Substitutions in a two-helix minibinder against a Flavobacterium IPExxxVDY family protein

The target was an IPExxxVDY family protein from Flavobacterium, in a sequence that may be one domain of it: MAVHKLHLEEFDEIDYQLIAIHSTLEDYRLAYYINQNLPINLKKGNCNIQISNKEGETQFTRFVFEDSKDISWNLVQNQNDVFVPSQNSNQGLFAESNNKFSTKIYLIPEFKKVDYFLKIENGEVKIDVAKITNSIKKIDRVSTVYAVEVEKIKSKNNLIF
The starting minibinder, the first baseline, had this sequence: MSRAEMLRIIAERLREIVEFLEELLEEAERNGDEEAVKIIFEGLMYAKTGADIAEEELEKELQ
Every structure and every binding outcome below was computed from models, and none was measured.

The first variant carried E34F+V37S+E42Q, all on the binder's second helix. It should bind the target less tightly than the baseline. In the baseline, the binder's E34 formed a salt bridge with the target's R29 and a hydrogen bond to its Y28, but also lay near the like charge of the target's E26. V37 and E42 made only slight contact, with Y28 and R29 and with K44 respectively. Phenylalanine cannot pair with R29's charge, yet it also removes the repulsion from E26. The variant's placement was too uncertain to read new contacts, so the loss could not be assigned to any one substitution. The baseline stayed as it was.

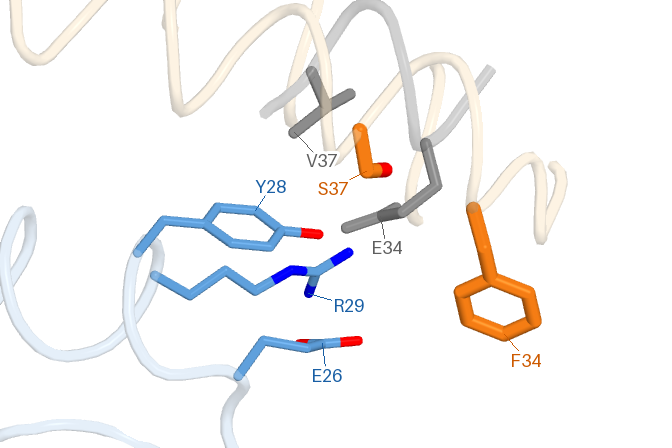
Close-up of E34F and V37S near the target's E26, Y28 and R29, with the old side chains in gray, the new ones in orange and the target's residues in blue. In every panel, a dashed line is a polar contact in that particular model; some don't hold up in repeat predictions, and the text doesn't count them.

The next variant joined K48Q+T49A, neighbors on helix 2. Its predicted affinity stood far above that of the baseline. K48 had made a hydrogen bond to the target's Y32, and T49 one to its N41. Q48 kept the bond to Y32, added one to Q36 and lay against the Y32 ring, while A49 exchanged its hydrogen bond for packing against N41. A neutral, polar glutamine probably suits this mix of tyrosine and glutamine better than a charged lysine, though the two substitutions were not separated. Both were carried forward in the new baseline.

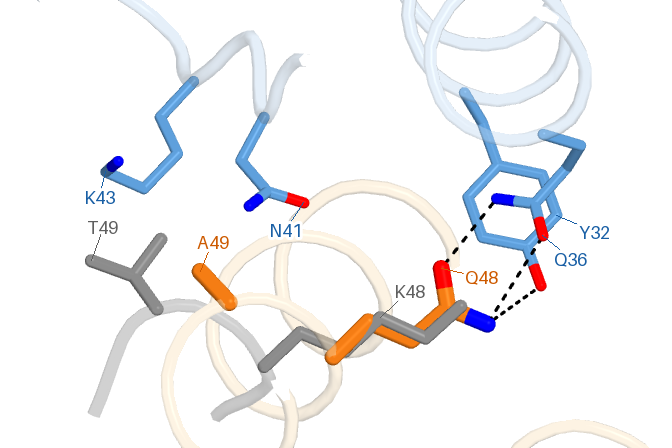
Close-up of K48Q and T49A with the target's Y32, Q36, N41 and K43.

E42D+M45Y+Y46W, also on helix 2, came next. Binding was predicted to suffer badly. The binder's M45 had sat among the target's Y28, A31, Y32 and F63, a largely nonpolar group, and Y46 had packed against K43; E42 only brushed K44. The model gave no dependable placement for the variant, so its own contacts are unknown. One plausible reason is that the bulkier aromatic side chains at 45 and 46 did not fit where the earlier ones had, but E42D changed at the same time. The baseline was kept.

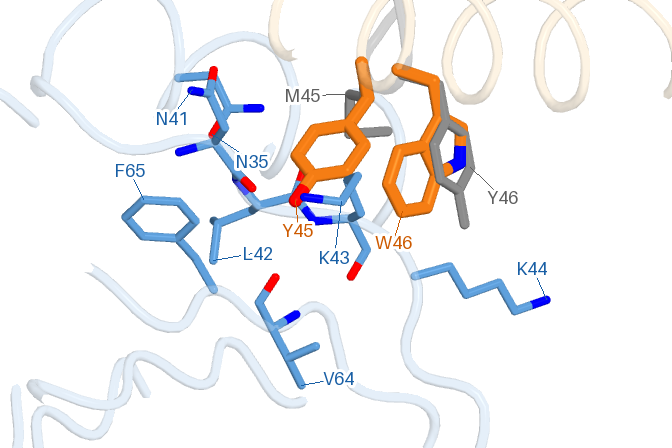
Close-up of M45Y and Y46W, the variant laid onto the earlier design's pose, with the target's N35, N41, L42, K43, K44, V64 and F65.

Another variant combined E22A+E29Q on helix 1 with D52H on helix 2. This binder was modelled as far weaker than the baseline against the target. Beforehand, E22 had a hydrogen bond to the target's Y32, E29 a salt bridge with R29, and D52 a hydrogen bond to N41. The new pose was again unreliable. Glutamine is neutral and cannot hold a salt bridge with R29, which may account for part of the loss, but the other two substitutions also removed polar partners. None was retained.

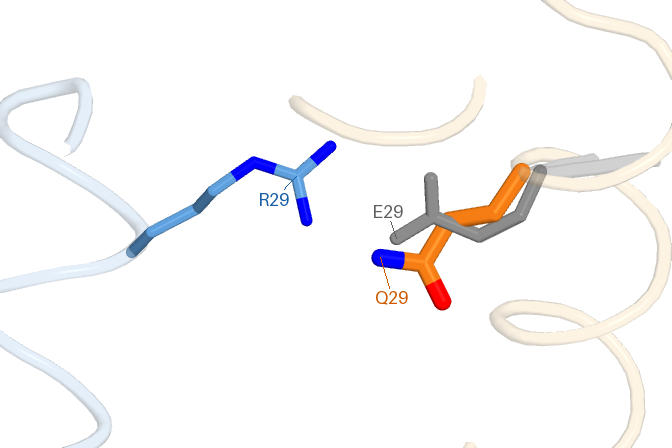
Close-up of E29Q, the variant laid onto the earlier design's pose, with the target's R29.

E22L was then tried alone on helix 1. Compared with the baseline, it was predicted to enhance affinity for the target. The glutamate's hydrogen bond to the target's Y32 was gone, and the leucine touched that tyrosine only lightly. Elsewhere, the side chain of the binder's Y46 gained a hydrogen bond to the backbone of the target's K44, while Q48 no longer packed on Y32. A nonpolar side chain may simply be more at ease than a charged one beside an aromatic ring, although the contacts alone explain the gain only in part. L22 entered the baseline.

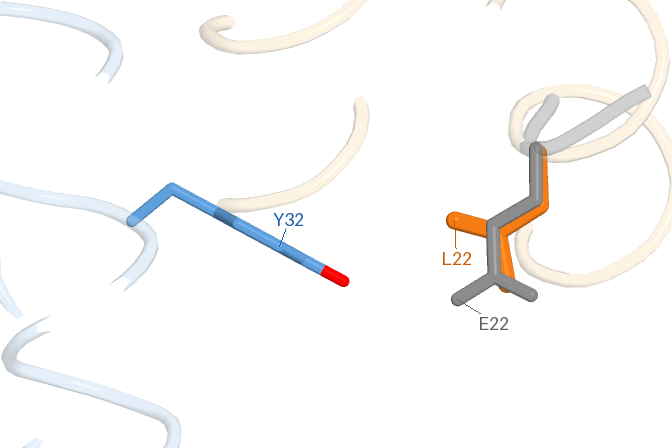
Close-up of E22L with the target's Y32.

E34H was also a single substitution, on helix 2. The variant's predicted binding to the target roughly paralleled that of the baseline. E34 had its salt bridge with the target's R29, its hydrogen bond to Y28 and its unfavorable nearness to E26; H34 made only light contact with Y28. Y46 also lost its hydrogen bond to the backbone of K44. Relief from the repulsion at E26 may have offset the lost attraction to R29. With no clear gain, E34 was kept.

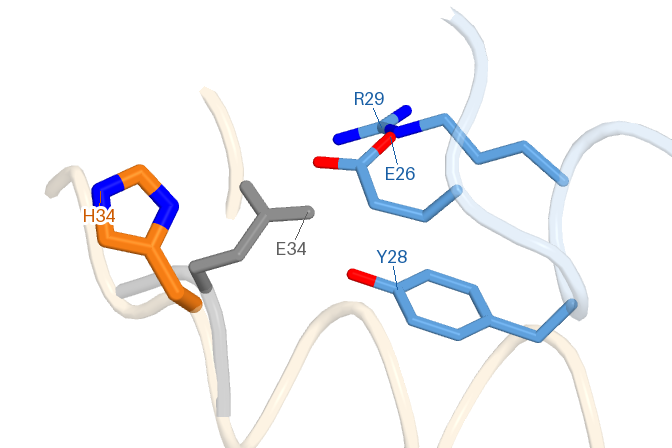
Close-up of E34H with the target's E26, Y28 and R29.

A49L enlarged a small side chain on helix 2. The variant should bind the target far less tightly than the baseline, according to the prediction. A49 had packed against the target's N41 and K43, and L49 met the same two residues. The differences lay in its neighbors: M45 lost its packing on Y28, and Y46 lost its hydrogen bond to the backbone of K44. The extra bulk of leucine probably disturbed the surrounding fit without reaching anything new. The baseline was unchanged.

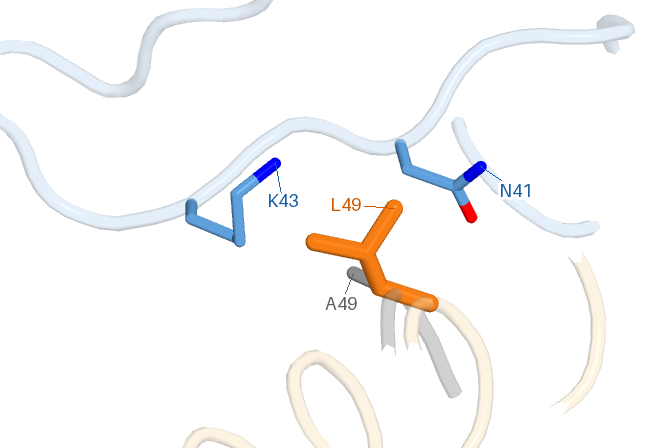
Close-up of A49L with the target's N41 and K43.

K38Q+F41Y+L44S altered three contact positions along helix 2. Predicted affinity stood far below that of the baseline. K38 had packed on the target's Y28 while lying near the like charge of K44; F41 had covered Y28, R29, Y32 and Y33; and L44 had rested on Y32. No trustworthy pose emerged for the variant. Serine is smaller and more polar than leucine, and tyrosine adds a hydroxyl to the phenylalanine ring, so a weakened nonpolar contact with the target's tyrosines is a reasonable inference. The individual shares remain unknown, and all three substitutions were dropped.

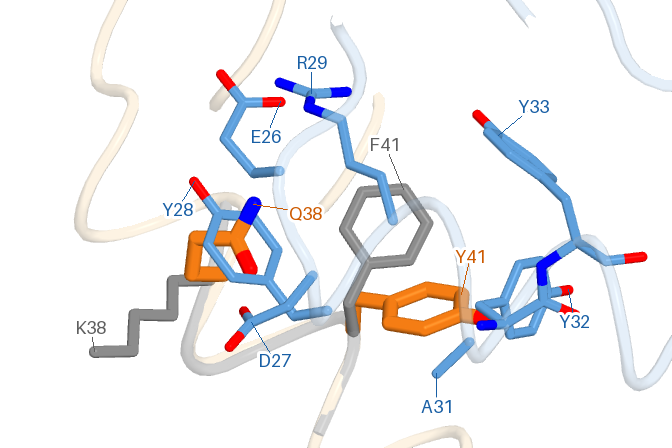
Close-up of F41Y and K38Q, the variant laid onto the earlier design's pose, with the target's E26, D27, Y28, R29, A31, Y32 and Y33.

E34Q+F41T+E42Y followed on the same helix. Binding was again predicted to suffer heavily. Q34 touched the target's E26, Y28 and R29 only lightly, without the former salt bridge. T41 still met Y28 and Y32 but lost R29 and Y33. Y42 gave up a salt bridge with K44 in return for packing on Y28, K44 and F63. Threonine is much smaller than phenylalanine and probably covers too little of the tyrosine-rich surface, which the new packing at 42 did not offset. The earlier residues were retained.

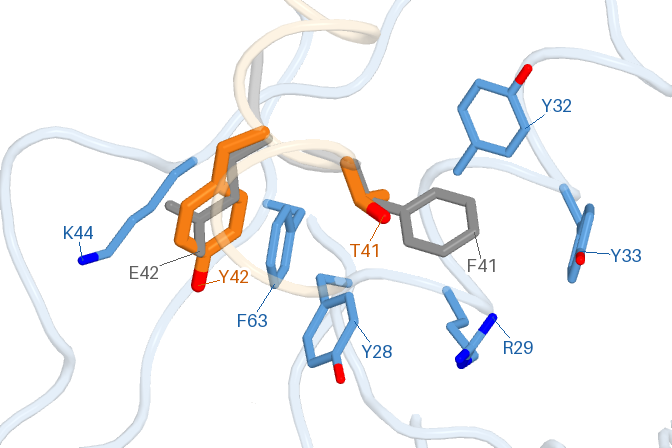
Close-up of F41T and E42Y with the target's Y28, R29, Y32, Y33, K44 and F63.

K38H tested one position on helix 2. The binder carrying it was modelled as far inferior to the baseline in binding the target. H38 still packed on the target's Y28 and no longer crowded the like charge of K44, which by itself might have looked favorable. However, E34 lost its hydrogen bond to Y28, and Y46 lost its bond to the backbone of K44. These indirect losses may have contributed, but the contacts do not fully explain so large a drop. K38 was kept.

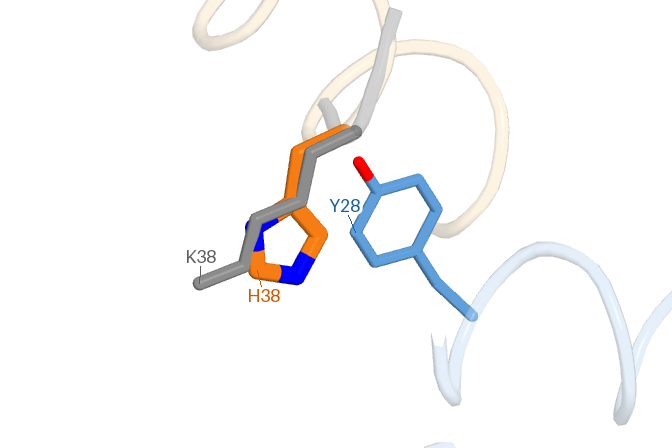
Close-up of K38H with the target's Y28.

M45L+Y46S changed two adjacent residues on helix 2. Compared with the baseline, the pair was predicted to reduce affinity for the target. L45 still packed on the target's A31, Y32 and F63, though not on Y28. S46 kept no lasting contact, whereas Y46 had packed on K43 and bonded to the backbone of K44. E34 also lost its links to Y28 and R29. The small serine probably could not replace the tyrosine's broad contact, but the pair does not isolate its effect. Neither substitution was adopted.

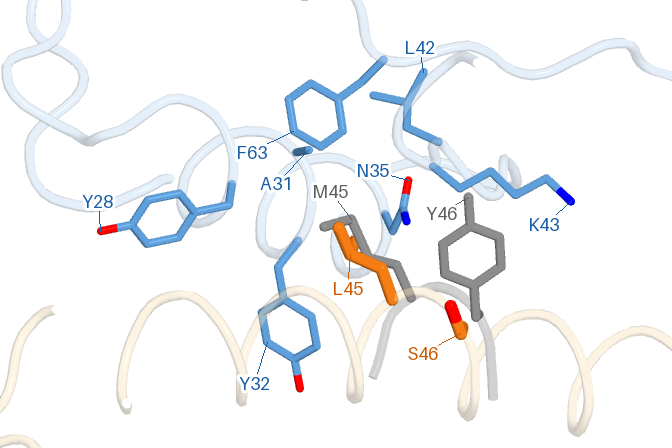
Close-up of M45L and Y46S with the target's Y28, A31, Y32, N35, L42, K43 and F63.

L22M+K38R+D52L touched both helices. The variant's predicted binding to the target fell below that of the baseline. M22 met the target's Y32 as lightly as L22 had, and R38 kept both the packing on Y28 and the nearby like charge of K44. The visible change was at 52, where aspartate's hydrogen bond to N41 gave way to a slight touch from leucine. A nonpolar side chain cannot replace that bond, but whether this caused the loss cannot be told from the combined change. The baseline stood.

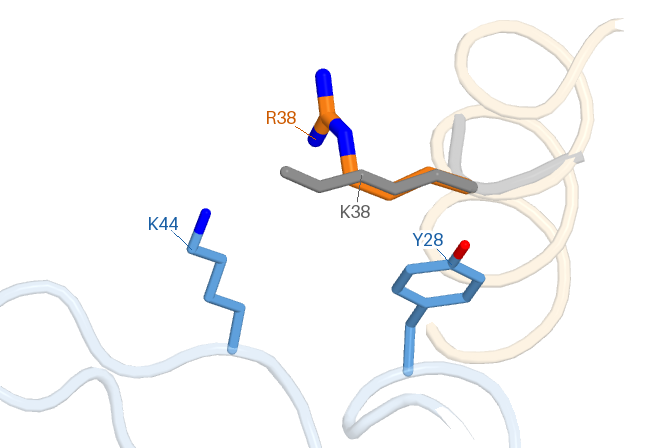
Close-up of K38R with the target's Y28 and K44.

L44F put an aromatic ring at a single helix 2 position. The variant should bind the target far less tightly than the baseline, by prediction. L44 had packed on the target's Y32. No firm placement was obtained for F44, so its contacts cannot be described. Phenylalanine is also nonpolar, which points to size or shape rather than polarity as the likelier problem. L44 was retained.

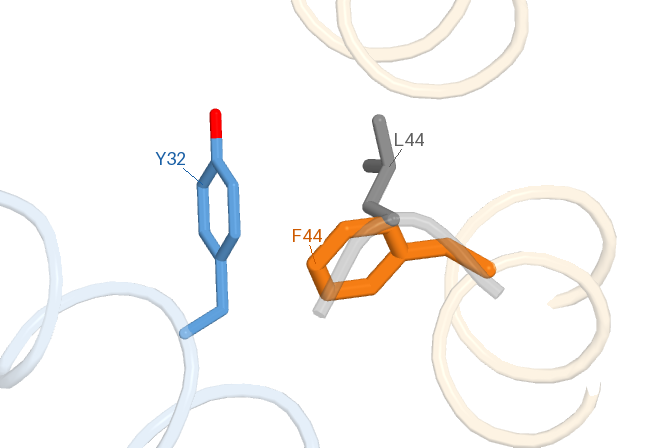
Close-up of L44F with the target's Y32.

K38R+F41M+E42D made three chemically conservative changes on helix 2. Predicted affinity stood below that of the baseline. R38 still packed on the target's Y28, but M41 lost Y28 while holding R29, Y32 and Y33. D42 no longer formed the salt bridge with K44 and only grazed Y28 and F63. M45, A49 and D52 each lost a contact as well. The shorter aspartate may not have reached K44 as glutamate did, though its share is not isolated. All three were rejected.

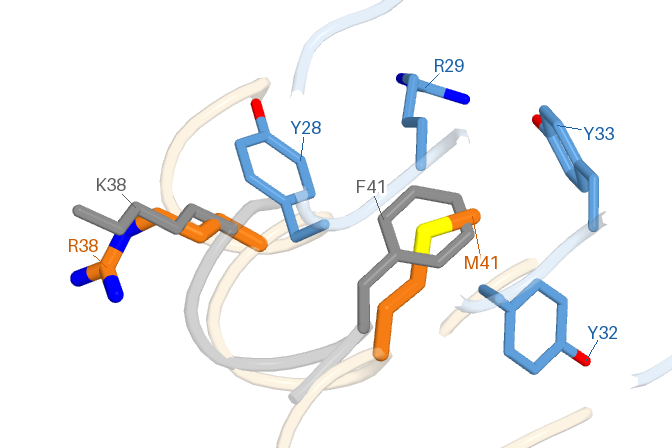
Close-up of F41M and K38R with the target's Y28, R29, Y32 and Y33.

L7Y+E26P+I39E placed two substitutions on helix 1 and one on helix 2. Binding was predicted to improve. None of these binder positions, including the binder's own E26, had any lasting contact with the target before or after the change. The interface contacts therefore do not explain the gain. An effect on the binder's own fold is possible, but nothing here demonstrates it. All three joined the baseline.

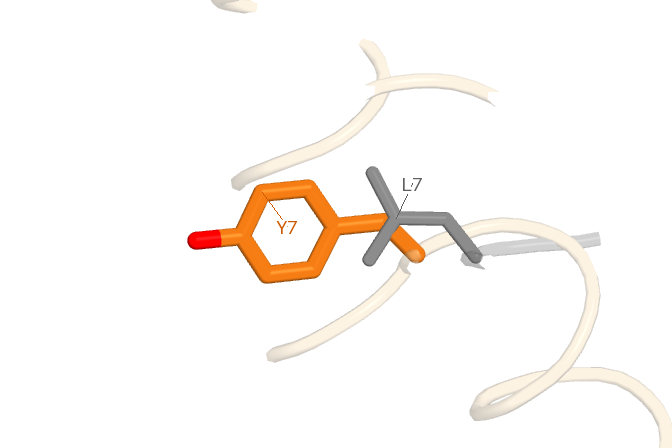
Close-up of L7Y, with no target residue close enough to be drawn.

M45T returned to the center of helix 2's contact surface. The binder carrying it was modelled as far weaker than the baseline. M45 had packed on the target's Y28, A31, Y32, L42, K43 and F63; T45 reached only Y32 and K43. Threonine is smaller and more polar, so it probably left much of this nonpolar area uncovered. M45 was kept.

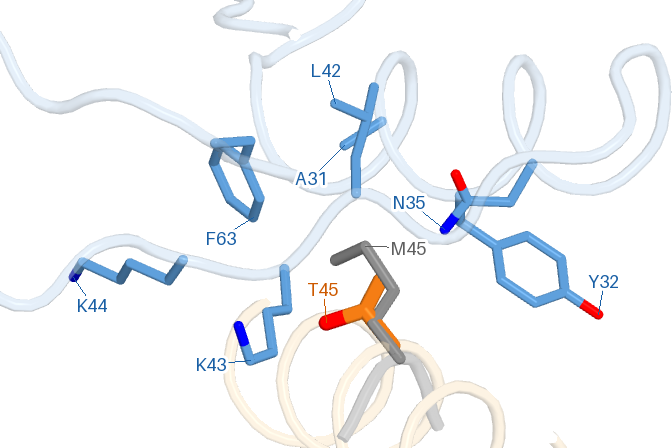
Close-up of M45T with the target's A31, Y32, N35, L42, K43, K44 and F63.

L44I+M45L+D52G also lay on helix 2. Compared with the baseline, the combination was predicted to enhance affinity for the target. I44 still packed on the target's Y32, and L45 held A31, Y32, K43 and F63 while giving up Y28 and L42. G52 lost aspartate's hydrogen bond to N41. E42 gained packing on K44, and A49 shifted from N41 to K43. Isoleucine and leucine preserved the nonpolar character of the surface, but which substitution produced the gain is unknown. All three were carried forward.

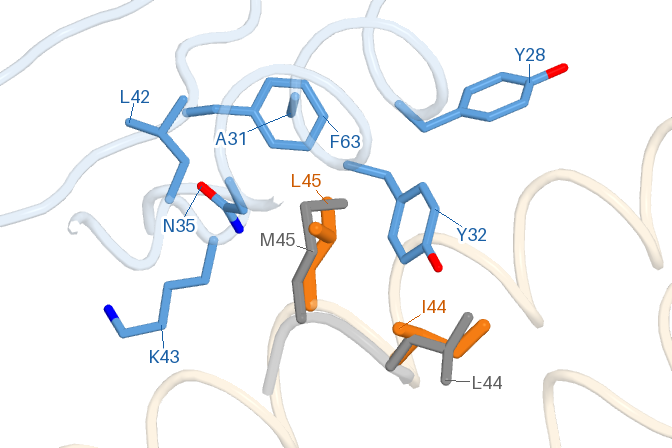
Close-up of M45L and L44I with the target's Y28, A31, Y32, N35, L42, K43 and F63.

This last variant was the best design overall, with predicted binding far better than that of the starting minibinder: MSRAEMYRIIAERLREIVEFLLELLPEAERNGDEEAVKEIFEGILYAQAGAGIAEEELEKELQ

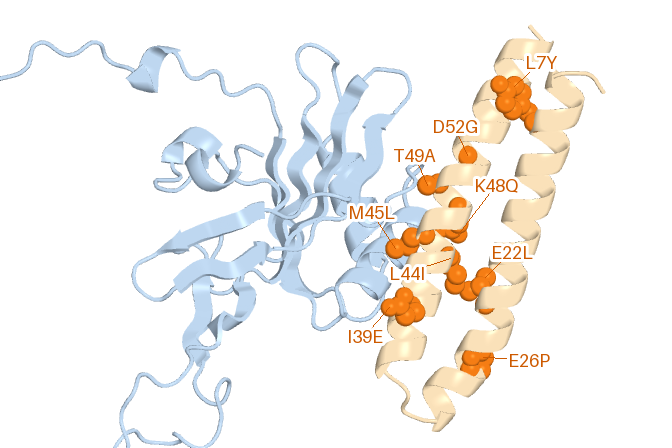
The whole final complex, with the target in pale blue, the binder in pale orange and the side chains that differ from the start as orange spheres.

The predictions favor a binder whose second helix lays a nonpolar surface against the target's Y28, A31, Y32 and F63. Positions 41, 44 and 45 carry most of it. Phenylalanine was the best residue tried at 41, although every alternative there arrived in company. Position 44 favors a branched aliphatic side chain: leucine and isoleucine both appeared in strong designs, while phenylalanine alone was strongly unfavorable. Position 45 favors methionine or leucine, and threonine alone was a poor substitute.

Around this surface, the target's K43 and K44 seem to favor tyrosine at 46 and glutamate at 42, though neither was tested alone. Position 49 favors a small residue such as alanine, since leucine alone cost much predicted affinity. Lysine at 38 is worth keeping: histidine alone was far worse, for reasons the contacts only partly show. Glutamine at 48 looks useful beside Y32 and Q36, but its benefit was never separated from that of A49.

On helix 1, leucine at 22 is favored over glutamate beside Y32, and glutamate at 29 is a sensible partner for R29, with less certainty because its replacement was tested only in combination. Not every polar contact appears essential. Histidine could replace E34 with little predicted change, and the best design lacks D52's hydrogen bond to N41. The main things to avoid are extra bulk at 44 and 49 and a small, polar side chain at 45. The gain from the changes at 7, 26 and 39 is also a reminder that residues away from the interface can matter to a prediction, even when the contacts do not show why.